Target, a bacterial winged helix-turn-helix transcriptional regulator: MHNSTSITSRKSLTNISWLTTAFKALSDPTRLRILRLLAANKAEMCVCEFVDVHQVRQYTVSRALGLLEQAGLVLGQKEGRWVYYSLANQDDTVIASLYTLVTSISEADEVFLLDQERFQKRMALREDGRCIVGIQTRDLIER

Starting antibody Fv: VH: EVQLVESGGGLIQPGGSLRLSCAASGLTVSHYEMHWVRQAPGKGLEWVSVLLIGGQTYYADSVKGRFTISRNNSKNTLYLQMNSLRAEDTAIYYCARFSVNGLDSWGQGTLVTVSS VL: DIQMTQSPSSVSASVGDRVTITCRASQGISKYLAWYQQKPGKAPQLLIYAADSLESGVPPRFSGSGSGTDFTLTITSLQPEDFASYYCQQVGDESSDTFGGGTKVEIK

Computed backbone of the complex, before any changes:
């Protein structure tokens, strides 16, 4: 691997301004739930899947993913007509520690348990491991 | 079958306080966005407040600082605490469940009348 | 807050007529718009979501269209049960889910 690029990237990611940006990105229930879901399941997910899982509006999910991506916590990659969001680069020690933190939060909070239950139901709608349908809220997930 | 039943409405003098309740069956209130919407007699619908799944709340400017939305998960009940009531708060108050596409379950409403 | 301007405020129509109701947002809201029907003395019911998708059980004579700022609800052959009030609502930003002023569809 190319050492010079790796060293430069790490130097730019460790200042206090960046760290406060990362904490601000996680100081929101929706952004926290999204990041936890991705980290706990090592998942990559489309906007519509987050909508079904979290029961949060598409506008809000899209904005939340944008803010998480801006903070360097998630990465969106287009694949055909879908954009899949996953955890960003885990080589940064602080970013990796944030992922560990969000997965270490107690499951006593019912919202995290419900998110996981709905995640399992939503993943069953994929074909060959990929998204094929949009939002499937009440008619499929609630049953 | 989803049912939402509002209660706690009545006649109150300006400046008074009132708490509305919305008892739910067939859905768990903590699993959905829950809203209050009001309708003054002979007028249109006015959005009042939302309680999001994660606990965050928002209010219409007309009620901000005076109304508080909350829930009791063990009673499966949504509340609207209304303080410093004004004549313009006179309305039928509906509670409603927001699925991600819209308000798809509504109660039948409870009337609040604010007058001397 | 996003203001929703709905027109007309009322319309008189006969059974079988085509009725068109419009809703304009003060800024772009993509397709984050819902339509509701409210019969006298009853709670509203969701009719159309995402600007153009029919809620389950809604007859196909109802349709919605539009994106951005301009939206339309159309009833292609008015039936007796359709005499009601209709409301649009922006549903994008959960911090303010404003309604349009409403349209009363009355029997002529």
């Amino acid at each position: 691997m190319h050492n010079s690029t790796s060293i430069t990237s790490r130097k730019s990611l460790t200042n206090i301004s960046w760290l406060t940006t990362a904490f601000k990105a996680l100081s929101d229930p929706t952004r926290l739930r999204i990041l936890r879901l991705l980290a706990a399941n090592k998942a990559e997910m489309c906007v519509c899947e987050f909508v079904d899982v979290h029961q949060v509006r598409q506008y809000t999910v899209s904005r939340a993913l944008g803010l998480l991506e801006q903070a360097g916590l998630v990465l969106g990659q287009k694949e055909g007509r879908w954009v899949y969001y996953s955890l960003a680069n885990q080589d940064d020690t602080v970013i990796a520690s944030l992922y560990t933190l969000v997965t270490s939060i107690s499951e006593a909070d019912e919202v995290f348990l419900l998110d996981q239950e709905r995640f399992q139901k939503r993943m069953a709608l994929r074909e060959d491991g990929r998204c094929i349908v949009g939002i499937q809220t009440r008619d499929l997930i609630e049953r | 079958e989803v049912q939402l039943v509002e209660s706690g409405g009545g006649l109150i003098q300006p400046g008074g306080s009132l708490r509305l309740s919305c008892a739910a069956s067939g859905l768990t209130v903590s699993h959905y966005e829950m809203h209050w919407v009001r309708q003054a007699p002979g007028k249109g619908l006015e959005w009042v407040s939302v309680l999001l799944i994660g606990g965050q709340t928002y209010y219409a400017d007309s009620v901000k600082g005076r109304f508080t939305i909350s829930r009791n998960n063990s009673k499966n009940t949504l509340y609207l605490q209304m303080n410093s009531l004004r004549a313009e708060d006179t309305a039928i108050y509906y509670c409603a469940r927001f699925s991600v596409n819209g308000l798809d379950s509504w109660g039948q409403g409870t009337l609040v009348t604010v007058s001397s | 807050d996003i203001q929703m301007t709905q027109s007309p405020s009322s319309v008189s129509a006969s059974v079988g007529d085509r009725v068109t109701i419009t809703c304009r947002a003060s800024q772009g809201i993509s397709k984050y718009l819902a339509w509701y029907q409210q019969k006298p003395g009853k709670a509203p019911q969701l009719l159309i979501y995402a600007a153009d998708s029919l809620e389950s059980g809604v007859p196909p004579r109802f349709s919605g269209s539009g994106s951005g700022t301009d939206f339309t609800l159309t009833i292609t052959s008015l039936q007796p049960e359709d005499f009601a009030s209709y409301y649009c609502q922006q549903v994008g930003d959960e911090s303010s889910d404003t309604f349009g002023g409403g349209t009363k569809v009355e029997i002529k």

HC and LC mark the antibody's heavy and light chains, each numbered sequentially; residues without a chain label are the target's. The site is largely helical, with a loop carrying Q55 and R57. Initially, R57 forms salt bridges with HC E33 and LC D97, R138 with HC D104 and LC E55, and E142 with HC R97. All structures and changes in binding here are predicted, not measured. Each mutant is built on and compared with the incumbent, the best design so far.

Problem: LC V91, in CDR-L3, hydrogen-bonds to R57 through its backbone. Is V to T at position 91 predicted to favour binding or disfavour it?

Solution: Disfavour it. The mutant yields no reliable pose and is dropped. Threonine resembles valine in shape but replaces a methyl with a hydroxyl, so a nonpolar side chain may help hold this backbone in place.

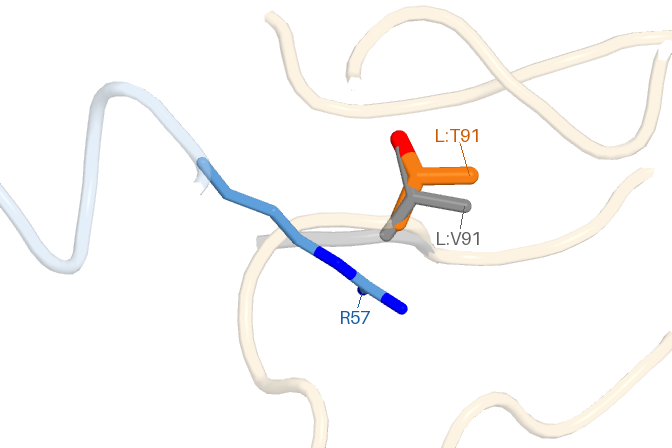
V to T at LC position 91 beside R57, with the old side chain gray, the new one orange and target residues blue. The close-ups each come from a single predicted structure, whose polar contacts are dashed; the text counts only contacts that most of the models share.

Problem: LC G92 grazes R57, Y59 and T60. With G to W at position 92, is the mutant expected to bind worse?

Solution: Yes, worse, and the incumbent stays. The complex cannot be modelled with confidence. Tryptophan's large, rigid ring may be too much for this edge of the site.

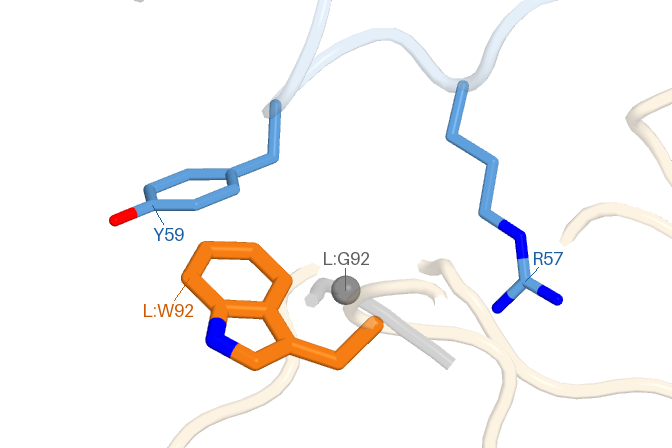
G to W at LC position 92, with R57 and Y59.

Problem: HC Y32, in CDR-H1, only brushes Q55 and E142. How should Y to A at position 32 rank against the incumbent in predicted binding?

Solution: About level, so it is not kept. Alanine makes no lasting contact with the target, which suggests the tyrosine ring contributes little here.

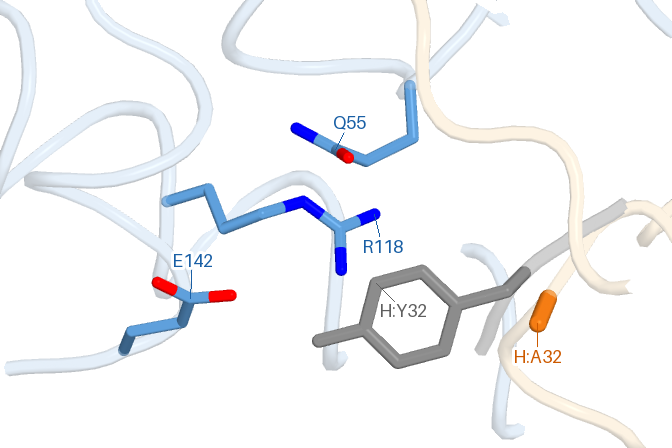
Y to A at HC position 32, with Q55, R118 and E142.

Problem: Comment on whether Y to K at HC position 32, replacing that same light touch on Q55 and E142, favours or disfavours modelled binding.

Solution: It does neither, and the incumbent stands. Lysine forms a salt bridge with E142, but the attraction may only repay the cost of desolvating the charges and restraining a flexible side chain.

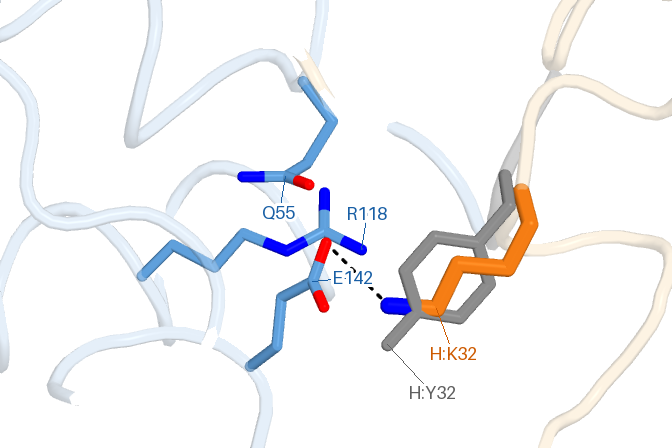
Y to K at HC position 32, with Q55, R118 and E142.

Problem: HC Y32 skims Q55 and E142, while LC G92 skims R57, Y59 and T60. Do Y to H at HC position 32 and G to Y at LC position 92 together favour computed binding or disfavour it?

Solution: Neither, it seems, and the pair is set aside. HC H32 just reaches I141 and LC Y92 packs against Y59, while the salt bridge from HC D104 to R138 disappears. Gain and loss may cancel, but the mutations' separate effects are unknown.

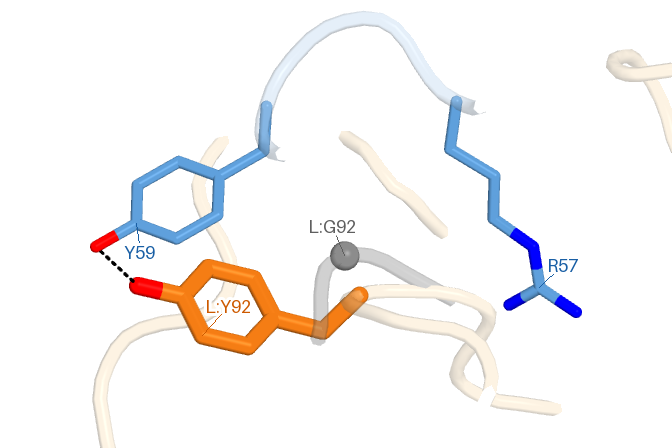
G to Y at LC position 92, with R57 and Y59.

Problem: LC V91 supplies a backbone hydrogen bond to R57. With V to L at position 91, is the mutant predicted to bind worse?

Solution: Yes, far worse, with no trustworthy pose, so valine stays. Leucine is nonpolar but longer and branched differently. Taken with threonine, this suggests the position needs both valine's compact shape and its nonpolar character.

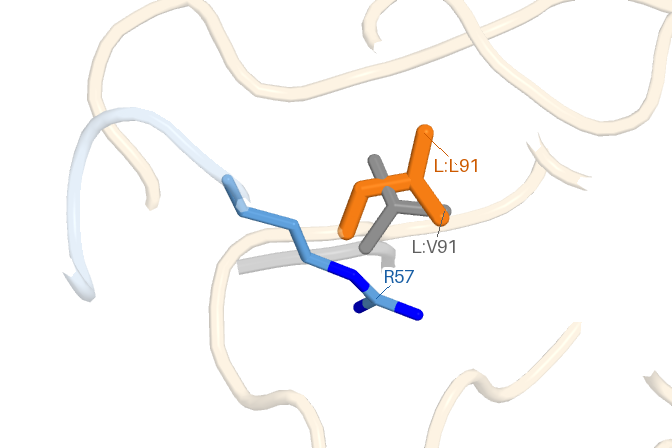
V to L at LC position 91, with R57.

Problem: LC E94 lies against R57 and T60 and hydrogen-bonds to T60. How should E to N at position 94 rank against the incumbent in predicted binding?

Solution: Far below it, so glutamate is retained. No dependable pose emerges. Asparagine is shorter and neutral, so it may both fall short of T60 and give up favourable negative charge near R57.

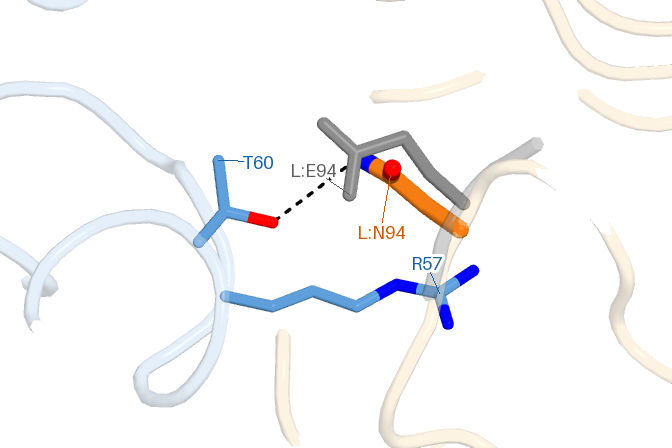
E to N at LC position 94, with R57 and T60.

Problem: HC Y32 has only glancing contact with Q55 and E142. Comment on whether Y to R at position 32 favours or disfavours computed binding.

Solution: It does neither, leaving the incumbent unchanged. Arginine rests on I141 instead of pairing with E142. As with lysine, a positive charge here seems to bring no net benefit.

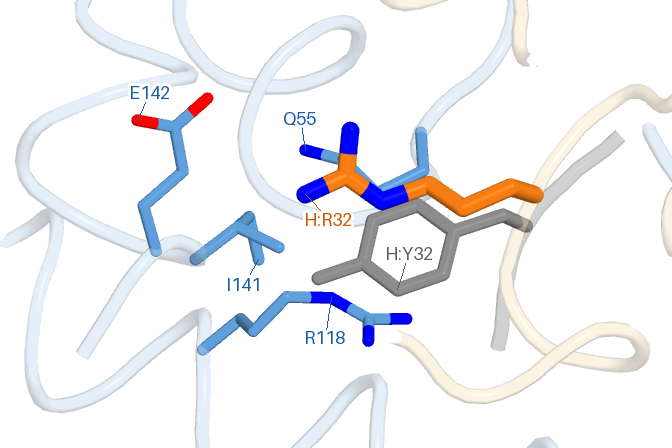
Y to R at HC position 32, with Q55, R118, I141 and E142.

Problem: HC G54, in CDR-H2, lightly touches P29 and R33. Is G to A at position 54 predicted to favour binding or disfavour it?

Solution: Favour it, and this mutant becomes the incumbent. Alanine merely grazes P29, so the contacts do not explain the gain. Possibly it steadies the loop, since it allows fewer backbone conformations than glycine.

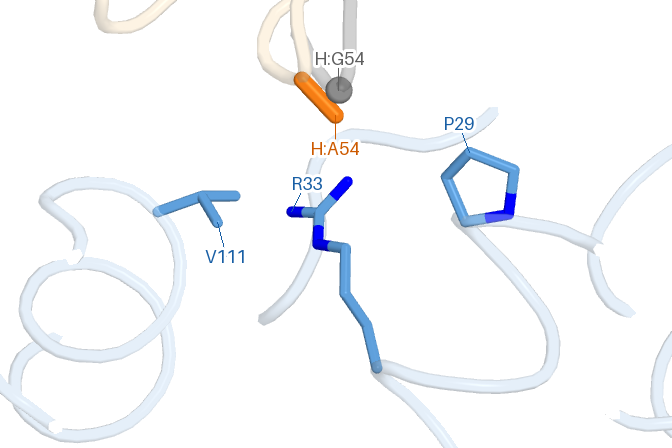
G to A at HC position 54, with P29, R33 and V111.

Problem: In the new incumbent, HC Y32 packs against I141, and HC N101, in CDR-H3, has no consistent target contact. With Y to W at position 32 and N to W at position 101, is the mutant expected to bind worse?

Solution: No, better, and both mutations carry forward. HC W32 spreads across Q55, T137, I141 and E142, while HC W101 settles on I135. Broad rings covering exposed isoleucines plausibly bury more nonpolar surface, though neither mutation can be credited alone.

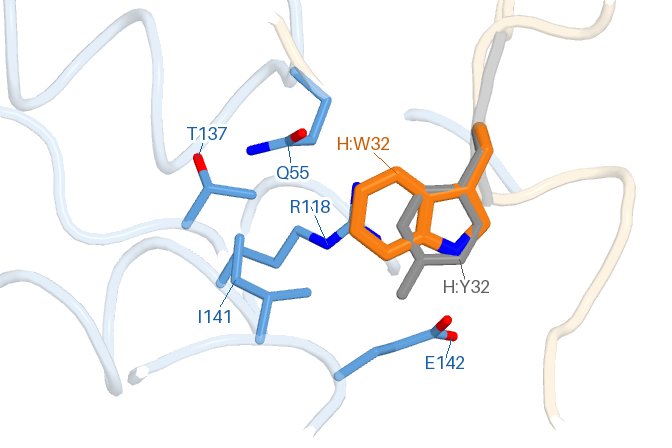
Y to W at HC position 32, with Q55, R118, T137, I141 and E142.

Problem: LC Y32, in CDR-L1, packs against Q58 and Y59. How should Y to K at LC position 32 rank against the incumbent in modelled binding?

Solution: Below it, so tyrosine remains. Lysine loses Q58 and scarcely reaches Y59. A thin, charged chain is probably a poor substitute for a flat ring against these side chains.

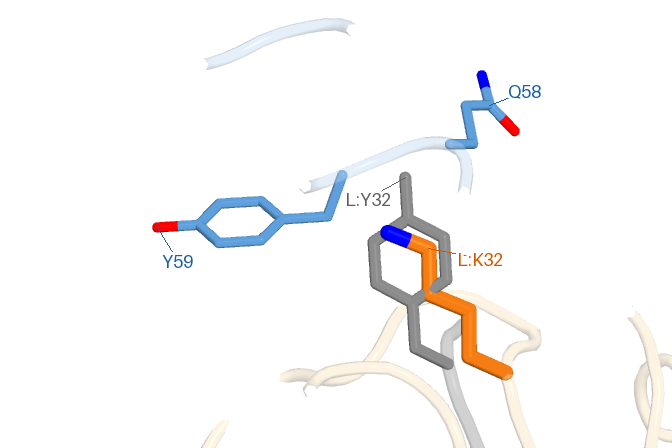
Y to K at LC position 32, with Q58 and Y59.

Problem: LC D93 makes only slight contact with R57 in the incumbent. Comment on whether D to S at position 93 favours or disfavours predicted binding.

Solution: It does neither, and is not adopted. Serine hydrogen-bonds to R57 through its backbone, which requires no particular side chain. The aspartate's charge appears dispensable.

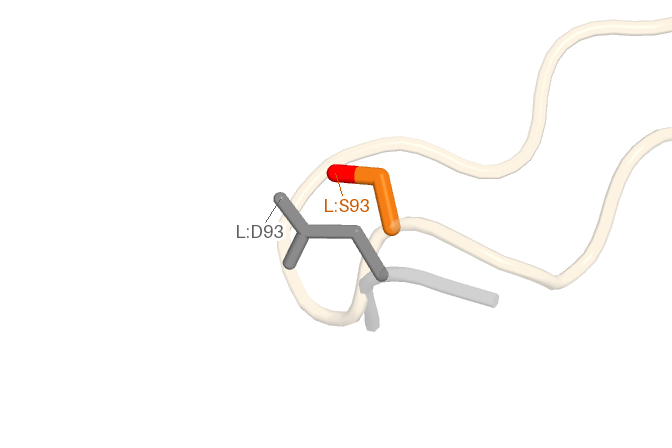
D to S at LC position 93, with no target residue near enough to be drawn.

Problem: In CDR-H3, HC F98 packs against R57, and HC D104 lies against R138 and forms a salt bridge with it. Do F to L at position 98 and D to A at position 104 together favour computed binding or disfavour it?

Solution: They strongly disfavour it and are discarded. HC L98 hardly reaches R57, and HC A104 has no stable target contact. HC V100 also loses its packing on V51 and Q55, and HC W32 on T137. New contacts, from HC H31 to E110 and HC W101 to R57, do not compensate. Aromatic rings and carboxylates both suit arginine, so either loss could matter; this mutant cannot separate them.

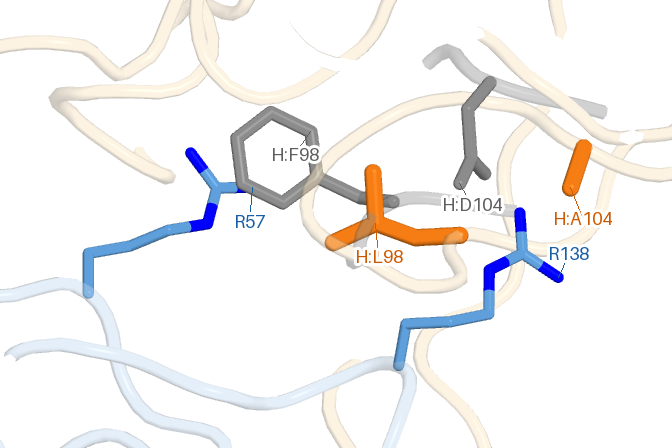
F to L at HC position 98 and D to A at HC position 104, with R57 and R138.

Problem: LC G92 still just brushes R57, Y59 and T60. With G to L at position 92, is the mutant predicted to bind worse?

Solution: No, better, and it becomes the incumbent. Leucine packs against Y59, and neighbouring LC D93 gains a backbone hydrogen bond to R57. A medium-sized nonpolar side chain may fit where tryptophan did not. Tyrosine also reached Y59, but was paired with another mutation, and both aromatics were tried on an earlier incumbent.

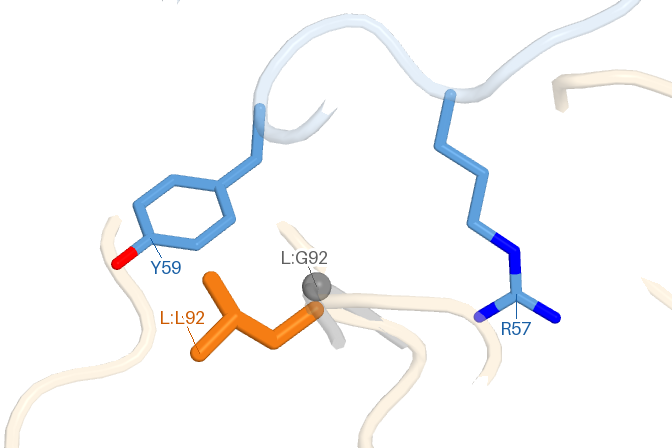
G to L at LC position 92, with R57 and Y59.

The best design overall carries HC W32, HC A54, HC W101 and LC L92. It is predicted to bind far better than the starting antibody, with a confidently modelled interface.

Its sequence is: VH: EVQLVESGGGLIQPGGSLRLSCAASGLTVSHWEMHWVRQAPGKGLEWVSVLLIAGQTYYADSVKGRFTISRNNSKNTLYLQMNSLRAEDTAIYYCARFSVWGLDSWGQGTLVTVSS VL: DIQMTQSPSSVSASVGDRVTITCRASQGISKYLAWYQQKPGKAPQLLIYAADSLESGVPPRFSGSGSGTDFTLTITSLQPEDFASYYCQQVLDESSDTFGGGTKVEIK

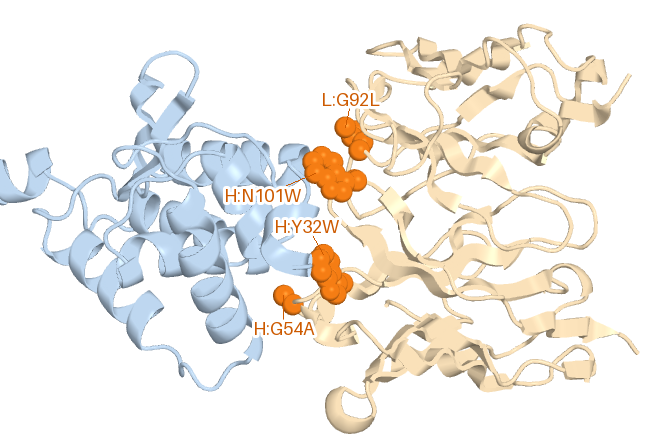
The whole final complex, with the target pale blue, the antibody pale orange and side chains that differ from the start as orange spheres.

What does this target want from a binder? The predictions favour surrounding R57 with acidic side chains at HC 33 and LC 97, an aromatic ring at HC 98, and backbone hydrogen bonds from CDR-L3. That loop does best with valine at LC 91 and glutamate at LC 94, which also reaches T60. The favoured design keeps HC D104 and LC E55 against R138, and HC R97 against E142.

Around this charged core, the predictions favour nonpolar packing: tyrosine at LC 32 and leucine at LC 92 against Y59, and the pair of tryptophans at HC 32 and HC 101 over I141 and I135. Alanine is preferred to glycine at HC 54.

They argue against threonine or leucine at LC 91, tryptophan at LC 92, asparagine at LC 94, lysine at LC 32, and removing HC F98 and HC D104 together. A positive charge at HC 32 brings no predicted gain, even when it forms a salt bridge.